User: One proline sits in the middle of this site, and six side chains of the starting antibody gather on it. The target is the putative N-acetyltransferase YsnE from Rhodobacterales. I'd like to understand what makes an antibody Fv better against it.
Target sequence: MIIAPGDPLSPEGLALIEGSEQALREFYTAEESFAYSPEELTAPGVIFYIARDAQDTPLGCVASVDMGDYVEIKRLFVTPPAQGTGLGRALMAHLENDARAAGHTLMRLETGDLLVAACTLYERMGYRRRGPFADYPDVPTSTFMEKRL
Starting antibody, heavy chain (HC) then light chain (LC): VH: DVQLQESGPSLVKPSQTLSLTCSVTGDSDRSTQYSWIRKFPGNRLEYMGFVSSRGRTDYNPSLKSRISITRDTSKNQYYLDLNSVTTEDTATYYCANLALDYWGQGTLVTVSA VL: DIVLTQSPATLSVTPGNSVSLSCRASQSVLENLHWYQQKSHESPRLLIKYASQSESGIPSRFSGSGSGTDFTLSINSVETEDFGMYFCQQKRSFPVTFGGGTKLEIK

The predicted pose of the binder on its target:
Amino acid sequence: MIIAPGDPLSPEGLALIEGSEQALREFYTAEESFAYSPEELTAPGVIFYIARDAQDTPLGCVASVDMGDYVEIKRLFVTPPAQGTGLGRALMAHLENDARAAGHTLMRLETGDLLVAACTLYERMGYRRRGPFADYPDVPTSTFMEKRL
Amino acid sequence: DVQLQESGPSLVKPSQTLSLTCSVTGDSDRSTQYSWIRKFPGNRLEYMGFVSSRGRTDYNPSLKSRISITRDTSKNQYYLDLNSVTTEDTATYYCANLALDYWGQGTLVTVSA
Amino acid sequence: DIVLTQSPATLSVTPGNSVSLSCRASQSVLENLHWYQQKSHESPRLLIKYASQSESGIPSRFSGSGSGTDFTLSINSVETEDFGMYFCQQKRSFPVTFGGGTKLEIK
Repeated sequence: MIIAPGDPLSPEGLALIEGSEQALREFYTAEESFAYSPEELTAPGVIFYIARDAQDTPLGCVASVDMGDYVEIKRLFVTPPAQGTGLGRALMAHLENDARAAGHTLMRLETGDLLVAACTLYERMGYRRRGPFADYPDVPTSTFMEKRL
Repeated sequence: DVQLQESGPSLVKPSQTLSLTCSVTGDSDRSTQYSWIRKFPGNRLEYMGFVSSRGRTDYNPSLKSRISITRDTSKNQYYLDLNSVTTEDTATYYCANLALDYWGQGTLVTVSA
Repeated sequence: DIVLTQSPATLSVTPGNSVSLSCRASQSVLENLHWYQQKSHESPRLLIKYASQSESGIPSRFSGSGSGTDFTLSINSVETEDFGMYFCQQKRSFPVTFGGGTKLEIK
């Protein structure tokens, strides 16, 4: 299993992003989501990671956004066949290691309050709840977390 | 295919504002966000900044006090304003999409008295 | 700003031979390093994205390698159409920066 930066506009990148959208739509409308579009994931300072198995099959993704004083995590998604295998933790760990190597010390994220598996993963990895950051609205559907590396 | 074309003056006097337009035509399903880049004499490329589909702008710090990038989505046009130009702003100006895989043909702007 | 240093500044080659162009970053850009070709009077053309991934329609003789701070663009069996300028570019950190370029010319 290999985790590396990839093109969010590739066929496999688009498929992973669509899977992430479908998972979010079980709980949230498009208006309630702050997820980045595929094009937004190509912006300067954004890294889109793809996890693949030995057969080059895409299994999951996550993105980091360099915000200067912190790195924001977006678009964590694991395909249904790969869920429950620890891949979400592996994607997060890979992203955190790259951020640390680049000299970053602070990680932040926003996630849906109903995305319980993701919230549990973040807490187990040392993320702690906090108030809104940047220009995010303070709404009950959002959970905000941070971790000092 | 997405096609980008820069337009505007080819000659601007020092202390004036350089204003350019990027017109986008063709299939824009993939690209709604655009950047400006310039190439100086001597082949040095400088990224100037971008405007997102949400209207967010980020500018190269070297230009932040002088640059404005705006859009008119109804016309599918994107605009560069660079204030208080000097002869050192003479360059070929390109627009490109956010991914930097589609570029316009470029337009040479000379700043001269 | 992340400085990208390209070497050599000029590379003279006989068509049919292979070459390697170097790009070194002042700090890690991971794999967020991209290669462009620019011929006279043309716009830059993306060749390699994310260090090693070929853009659609790019001849297989172009390949990229490296991560972190040291990157290489390889051109196997250079053809006459390959002469021109080559730039590396990073998007790991804002602002986007470009290398100073390598001119590939006929020997």
Which residues are these, and how solid is the evidence?

Advisor: The proline is the target's P44. Around it are HC Y47, F50 and L98, and LC K91, F94 and V96. Beside it, the target shows an acidic pair, E39 and E40; D7 and D66 add more negative charge towards the edges. HC R54 forms a salt bridge with E40, and LC K49 forms one with D7. Numbering runs straight along each chain. Nothing here was measured at the bench: structures and binding effects alike are computed predictions.

User: Start with HC S31E, a mutation in CDR-H1, where S31 only grazes the target's E39. What is the expected binding outcome?

Advisor: Probably diminished binding, by a plain margin, so the starting design remains the parent. The variant's predicted structure is too uncertain to show where E31 goes. A likely reason is charge: the mutation puts an acid near E39, which is also negative, and the two should repel.

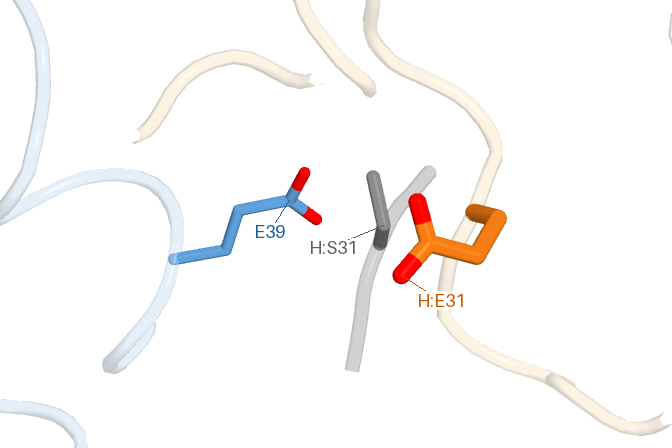
Close-up of HC S31E laid onto the earlier design's pose, with the old side chain in gray, the new one in orange and the target's E39 in blue. Only one of the repeated predictions is pictured each time, with dashes for its possible hydrogen bonds; the text counts only contacts that most of the models share.

User: The second trial combines HC R54N + HC L98Y + LC Y50G + LC V96I. These sit in CDR-H2, CDR-H3, CDR-L2 and CDR-L3. Does the set weaken or strengthen binding to the target?

Advisor: It weakens it, by a large predicted margin, and the parent stays. In the parent, R54 pairs with E40 and hydrogen-bonds to the backbone of A35, L98 lies against E39, A43 and P44, Y50 covers G6 and D7, and V96 rests on P44. The model gives no trustworthy placement for any of the replacements. With four mutations together, the blame can't be assigned to one.

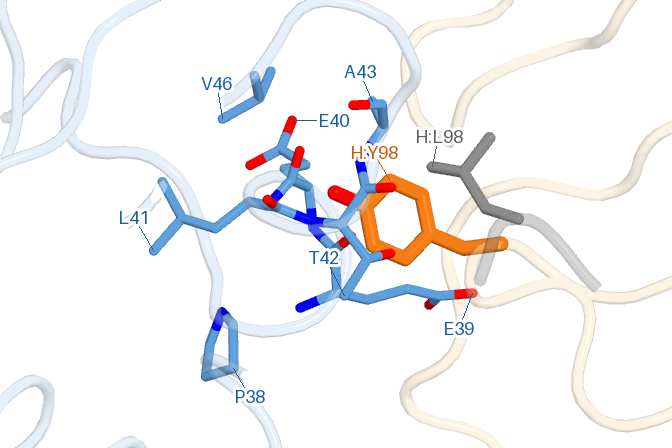
Close-up of HC L98Y laid onto the earlier design's pose, beside target residues including E39, E40, T42 and A43.

User: Back to a single mutation, HC Q33S in CDR-H1. Q33 holds the target's E39 through both its backbone and its side chain. Explain what the swap does to the binding of the binder.

Advisor: It enhances binding in the predictions, and by a lot, so Q33S is carried forward into the new parent. S33 keeps the backbone hydrogen bond to E39 but loses the side-chain bond and the packing. Elsewhere, LC L30 now also rests on the target's P5. Fewer contacts at the mutated position don't explain a gain; perhaps the smaller side chain lets the surfaces settle together better.

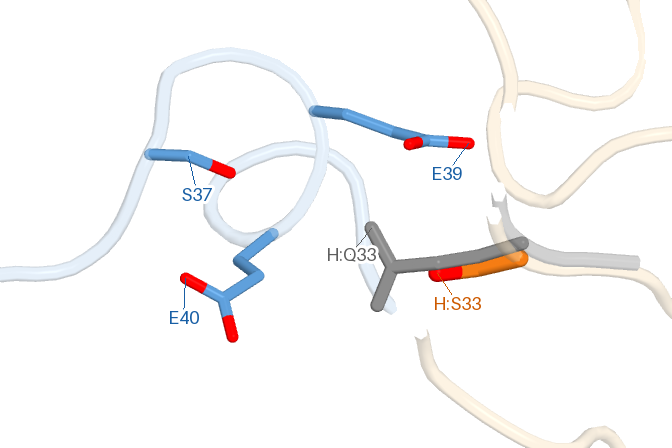
Close-up of HC Q33S, with the target's S37, E39 and E40.

User: Next is HC L98F in CDR-H3, one greasy side chain for another, against E39, A43 and P44. Would you be able to tell me whether it damages the interface between this binder and the target?

Advisor: Yes, binding likely suffers, and severely, so L98 stays in the parent. The leucine fits among those three target residues, while the phenylalanine version has no reliable predicted pose. Since both side chains are hydrophobic, the likelier problem is the size and stiffness of the aromatic ring.

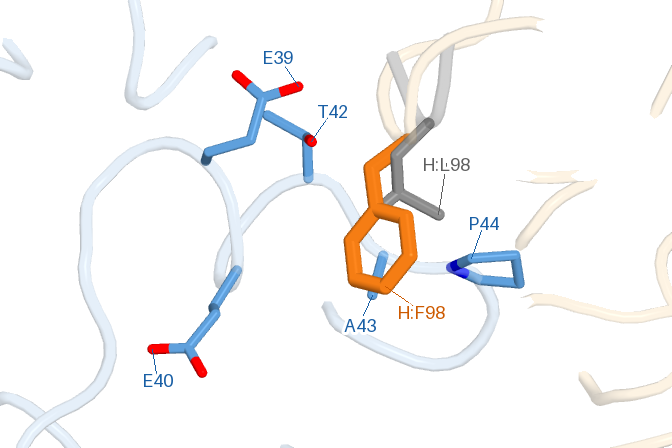
Close-up of HC L98F, with the target's E39, E40, T42, A43 and P44.

User: What would you expect if LC V96A, in CDR-L3, were applied to the binder and then tested against the target? V96 sits on P44.

Advisor: Expect much stronger binding, probably; V96A joins the parent. A96 still touches P44 despite being smaller, and HC F50 picks up contact with the target's A43. The inference is that a smaller side chain here relieves crowding around the proline.

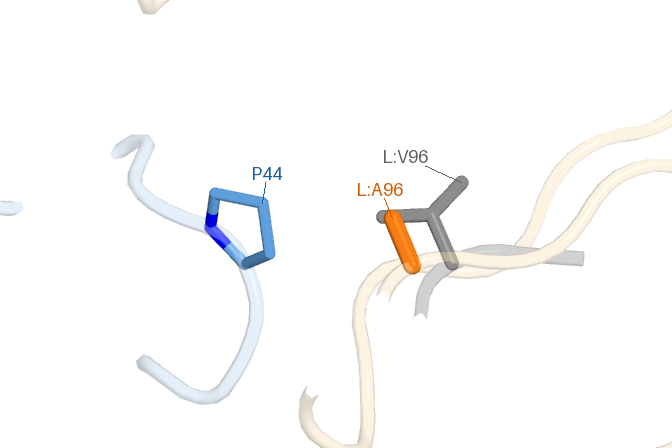
Close-up of LC V96A, with the target's P44.

User: Quick sanity check on HC R54K + HC L98V: gain, loss, or wash? The first keeps a positive charge facing E40, and the second trims the side chain beside E39 and A43.

Advisor: A wash, as predicted, so neither is carried forward. V98 keeps the contacts with E39 and A43. K54, though, gives up the salt bridge with E40 and the hydrogen bond to A35's backbone, leaving only light contact with S33 and A35 of the target. Why that loss costs nothing isn't clear from the contacts, and the pair could be hiding opposite effects.

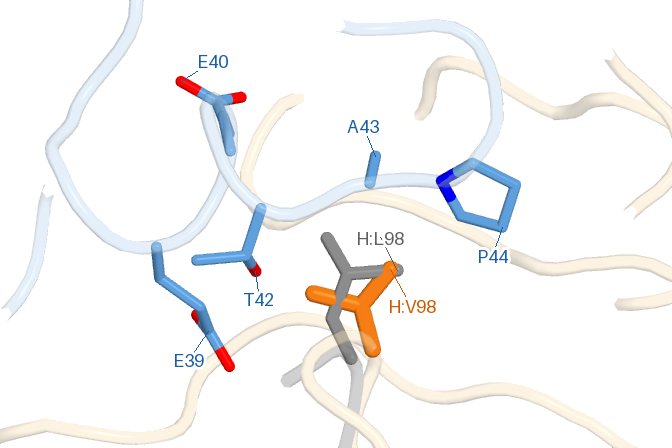
Close-up of HC L98V, with the target's E39, E40, T42, A43 and P44.

User: Then LC L30F + LC A96L, in CDR-L1 and CDR-L3. L30 lies over the target's P5, I47 and D98, and A96 lies on P44. What is the expected binding outcome?

Advisor: Probably much diminished binding; the parent is unchanged. Neither new side chain has a dependable predicted position. Both mutations add bulk where the parent is already in close contact, so crowding is a fair guess, but the trial can't say which one matters more.

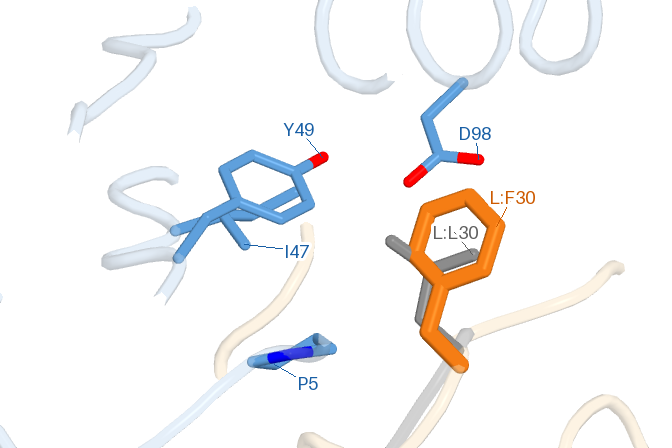
Close-up of LC L30F laid onto the earlier design's pose, with the target's P5, I47, Y49 and D98.

User: Now four at once: HC R56K + HC A99F + LC E31Y + LC F94S. In the parent, R56 hydrogen-bonds to the target's Y36, A99 touches T42, E31 touches P5 and F94 covers P44. Does this weaken or strengthen binding?

Advisor: It weakens it, with a large predicted drop, and the parent holds. K56 loses the bond to Y36, and S94, small and polar, leaves most of P44 uncovered. F99 reaches L9 as well as T42, and Y31 still rests on P5. The set gives up one polar and one greasy contact, though how much each contributes is unknown.

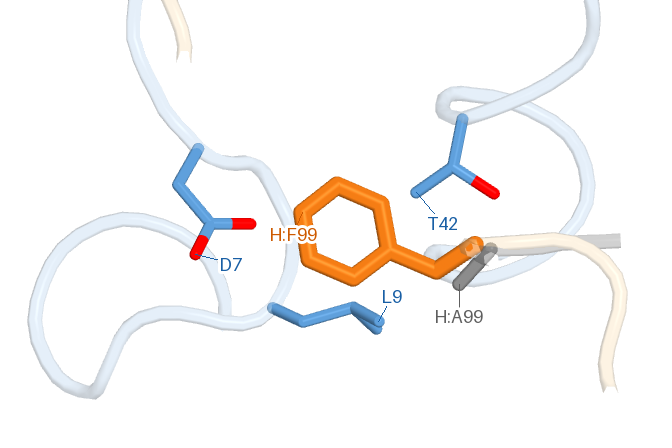
Close-up of HC A99F, with the target's D7, L9 and T42.

User: Explain what LC Q53T + LC K91S does to the binding of the binder. Q53, in CDR-L2, only skims G6 and D7. K91, in CDR-L3, lies on P44, bonds to T42's backbone and pairs backbone to backbone with G45.

Advisor: It enhances binding, according to the predictions, and both mutations enter the parent. S91 retains the backbone pairing with G45 but loses the other two contacts, while T53 has no lasting contact. HC F50 also leaves P44, and LC K49 packs less closely on D7. The contacts thin out, so they don't account for the gain, nor do they show which mutation brings it.

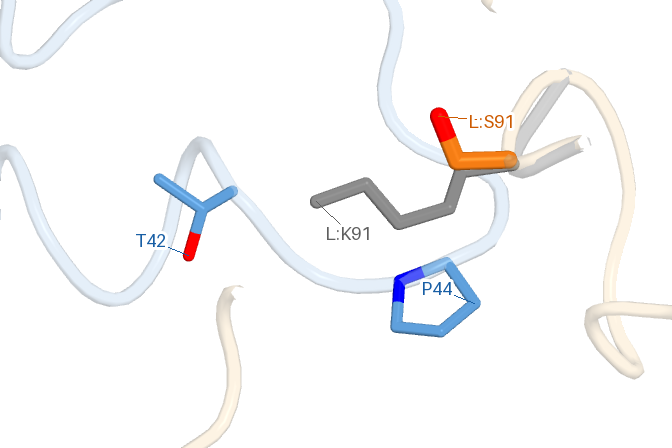
Close-up of LC K91S, with the target's T42 and P44.

User: The next trial is HC S31Y + HC R54I + LC N32Y + LC A96G. N32, in CDR-L1, makes only light contact with P5, V46 and I47. Would you be able to tell me whether this set damages the interface?

Advisor: Yes, binding likely suffers badly, and the parent stays. Y32 does gain packing on P5 and I47 and a hydrogen bond to F48's backbone. Against that, I54 has no charge to pair with E40, G96 nearly loses P44, and Y31 does no more than S31 did. LC L30 and Y50 also let go of D98 and G6. New contacts at one position evidently don't rescue the set, but the culprit isn't isolated.

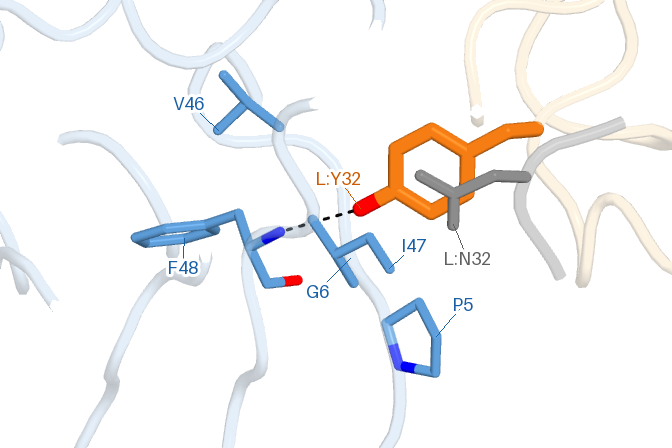
Close-up of LC N32Y, with the target's P5, G6, V46, I47 and F48.

User: What would you expect if LC S93R, in CDR-L3, were applied alone? S93 is small and only brushes the target's G45 and D66.

Advisor: Expect roughly unchanged binding, so the parent keeps S93. The structure looks richer: R93 forms a salt bridge with D66, as opposite charges should, and a hydrogen bond to H104. Yet no benefit is predicted. Perhaps holding a long, flexible side chain in place costs about what the contacts return.

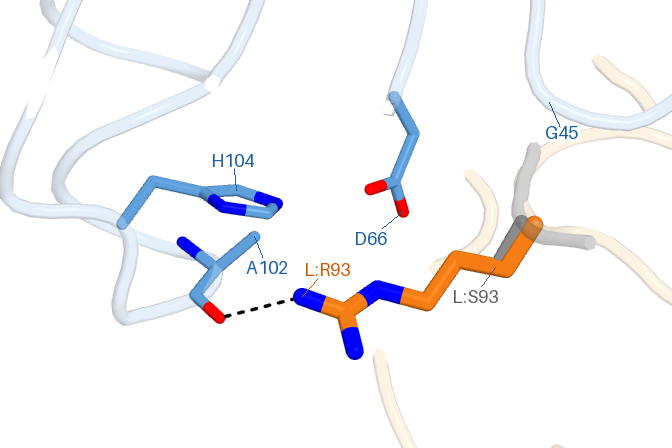
Close-up of LC S93R, with the target's G45, D66, A102 and H104.

User: Quick sanity check on S93R again, now in company: HC T32K + HC D58R + LC Y50L + LC S93R. T32 hydrogen-bonds to E39, D58 has no steady contact, and Y50 covers G6 and D7. Gain, loss, or wash?

Advisor: A gain, by a plain predicted margin, and all four join the parent. R58 now bonds to D66's backbone and packs on M67. R93 pairs with D66 and bonds to A102's backbone. L50 covers G6 and D7 as the tyrosine did, while K32 gives up the bonds to E39. Swapping an acid for a base at HC 58 plausibly suits the ground near D66, but the trial doesn't isolate it. S93R alone was neutral, so the gain seems to need its partners.

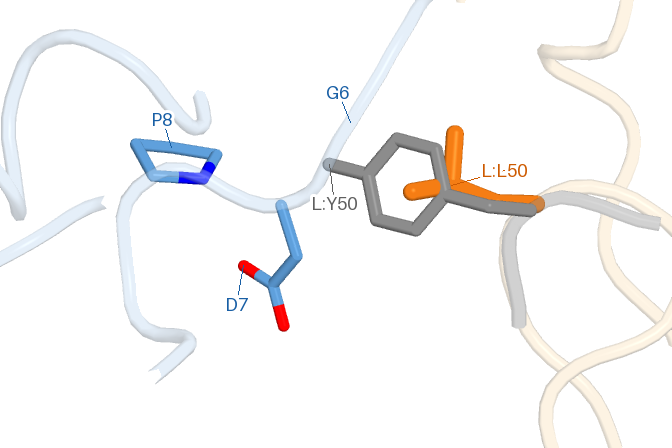
Close-up of LC Y50L, with the target's G6, D7 and P8.

User: Return to CDR-H3 with HC L98M. L98 now touches E39, E40 and A43. What is the expected binding outcome?

Advisor: Probably unchanged binding, so leucine stays in the parent. M98 keeps A43 but loses its packing on both glutamates. Methionine is flexible and unbranched, which may let it fit where a rigid ring did not.

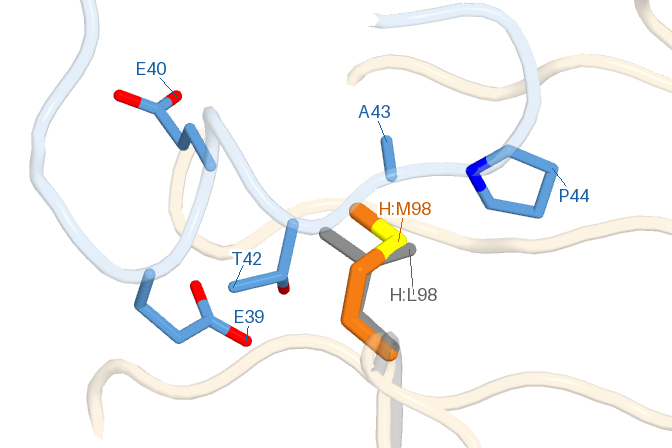
Close-up of HC L98M, with the target's E39, E40, T42, A43 and P44.

User: And HC S33P + HC A99F + LC R93S + LC A96V? S33 bonds to E39, A99 touches T42, R93 pairs with D66, and A96 rests on P44. Does the set weaken or strengthen binding?

Advisor: It weakens it, by a large predicted margin, and the parent stands. No replacement has a believable predicted position. R93S removes the charge facing D66, and V96 restores the bulk that V96A had removed, but the four can't be told apart.

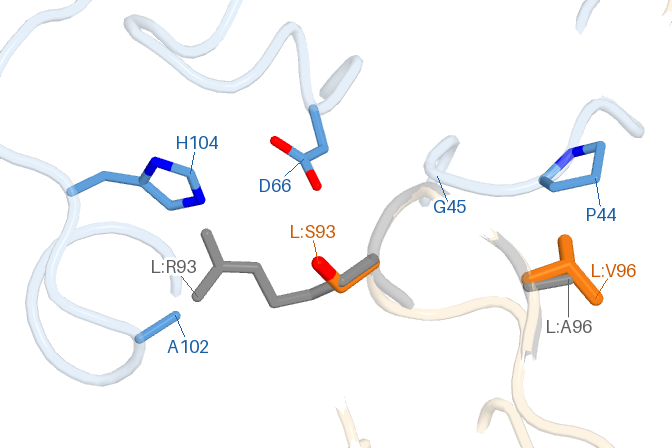
Close-up of LC R93S and LC A96V laid onto the earlier design's pose, with the target's P44, G45, D66, A102 and H104.

User: So where does that leave the best design?

Advisor: It is the parent from the HC T32K + HC D58R + LC Y50L + LC S93R trial, which also carries HC Q33S and LC V96A, Q53T and K91S. Its binding is predicted to be far stronger than the starting antibody's.
Final antibody, HC then LC: VH: DVQLQESGPSLVKPSQTLSLTCSVTGDSDRSKSYSWIRKFPGNRLEYMGFVSSRGRTRYNPSLKSRISITRDTSKNQYYLDLNSVTTEDTATYYCANLALDYWGQGTLVTVSA VL: DIVLTQSPATLSVTPGNSVSLSCRASQSVLENLHWYQQKSHESPRLLIKLASTSESGIPSRFSGSGSGTDFTLSINSVETEDFGMYFCQQSRRFPATFGGGTKLEIK

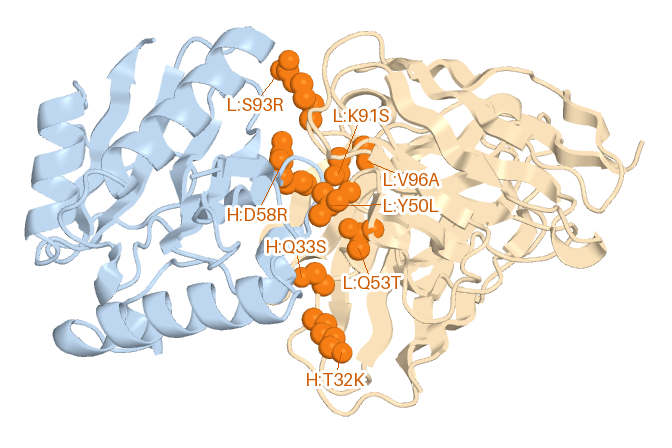
The whole final complex, with the target in pale blue, the binder in pale orange and the side chains that differ from the start as orange spheres.

User: What does this target want from a binder?

Advisor: The predictions favor a compact, greasy center with positive charge around it. Near P44, LC 96 does best as alanine: valine was clearly worse in the direct comparison, and isoleucine, leucine and glycine appeared only in losing sets. HC 98 wants a flexible or modest aliphatic side chain. Leucine and methionine look equal, valine held up alongside R54K, and phenylalanine is the one to avoid. At HC 33, small serine beats glutamine beside E39.

For charge, avoid an acid at HC 31, near E39. Arginines at HC 58 and LC 93 suit the surroundings of D66, though their benefit showed only as part of a group. HC R54 pairs with E40, but its value remains uncertain because lysine held up alongside L98V. LC L30 and F94 make useful-looking greasy contacts, and changes to them appeared only in losing sets, as did HC A99F. The broader lesson is that more contacts did not reliably mean stronger predicted binding: fit counted at least as much.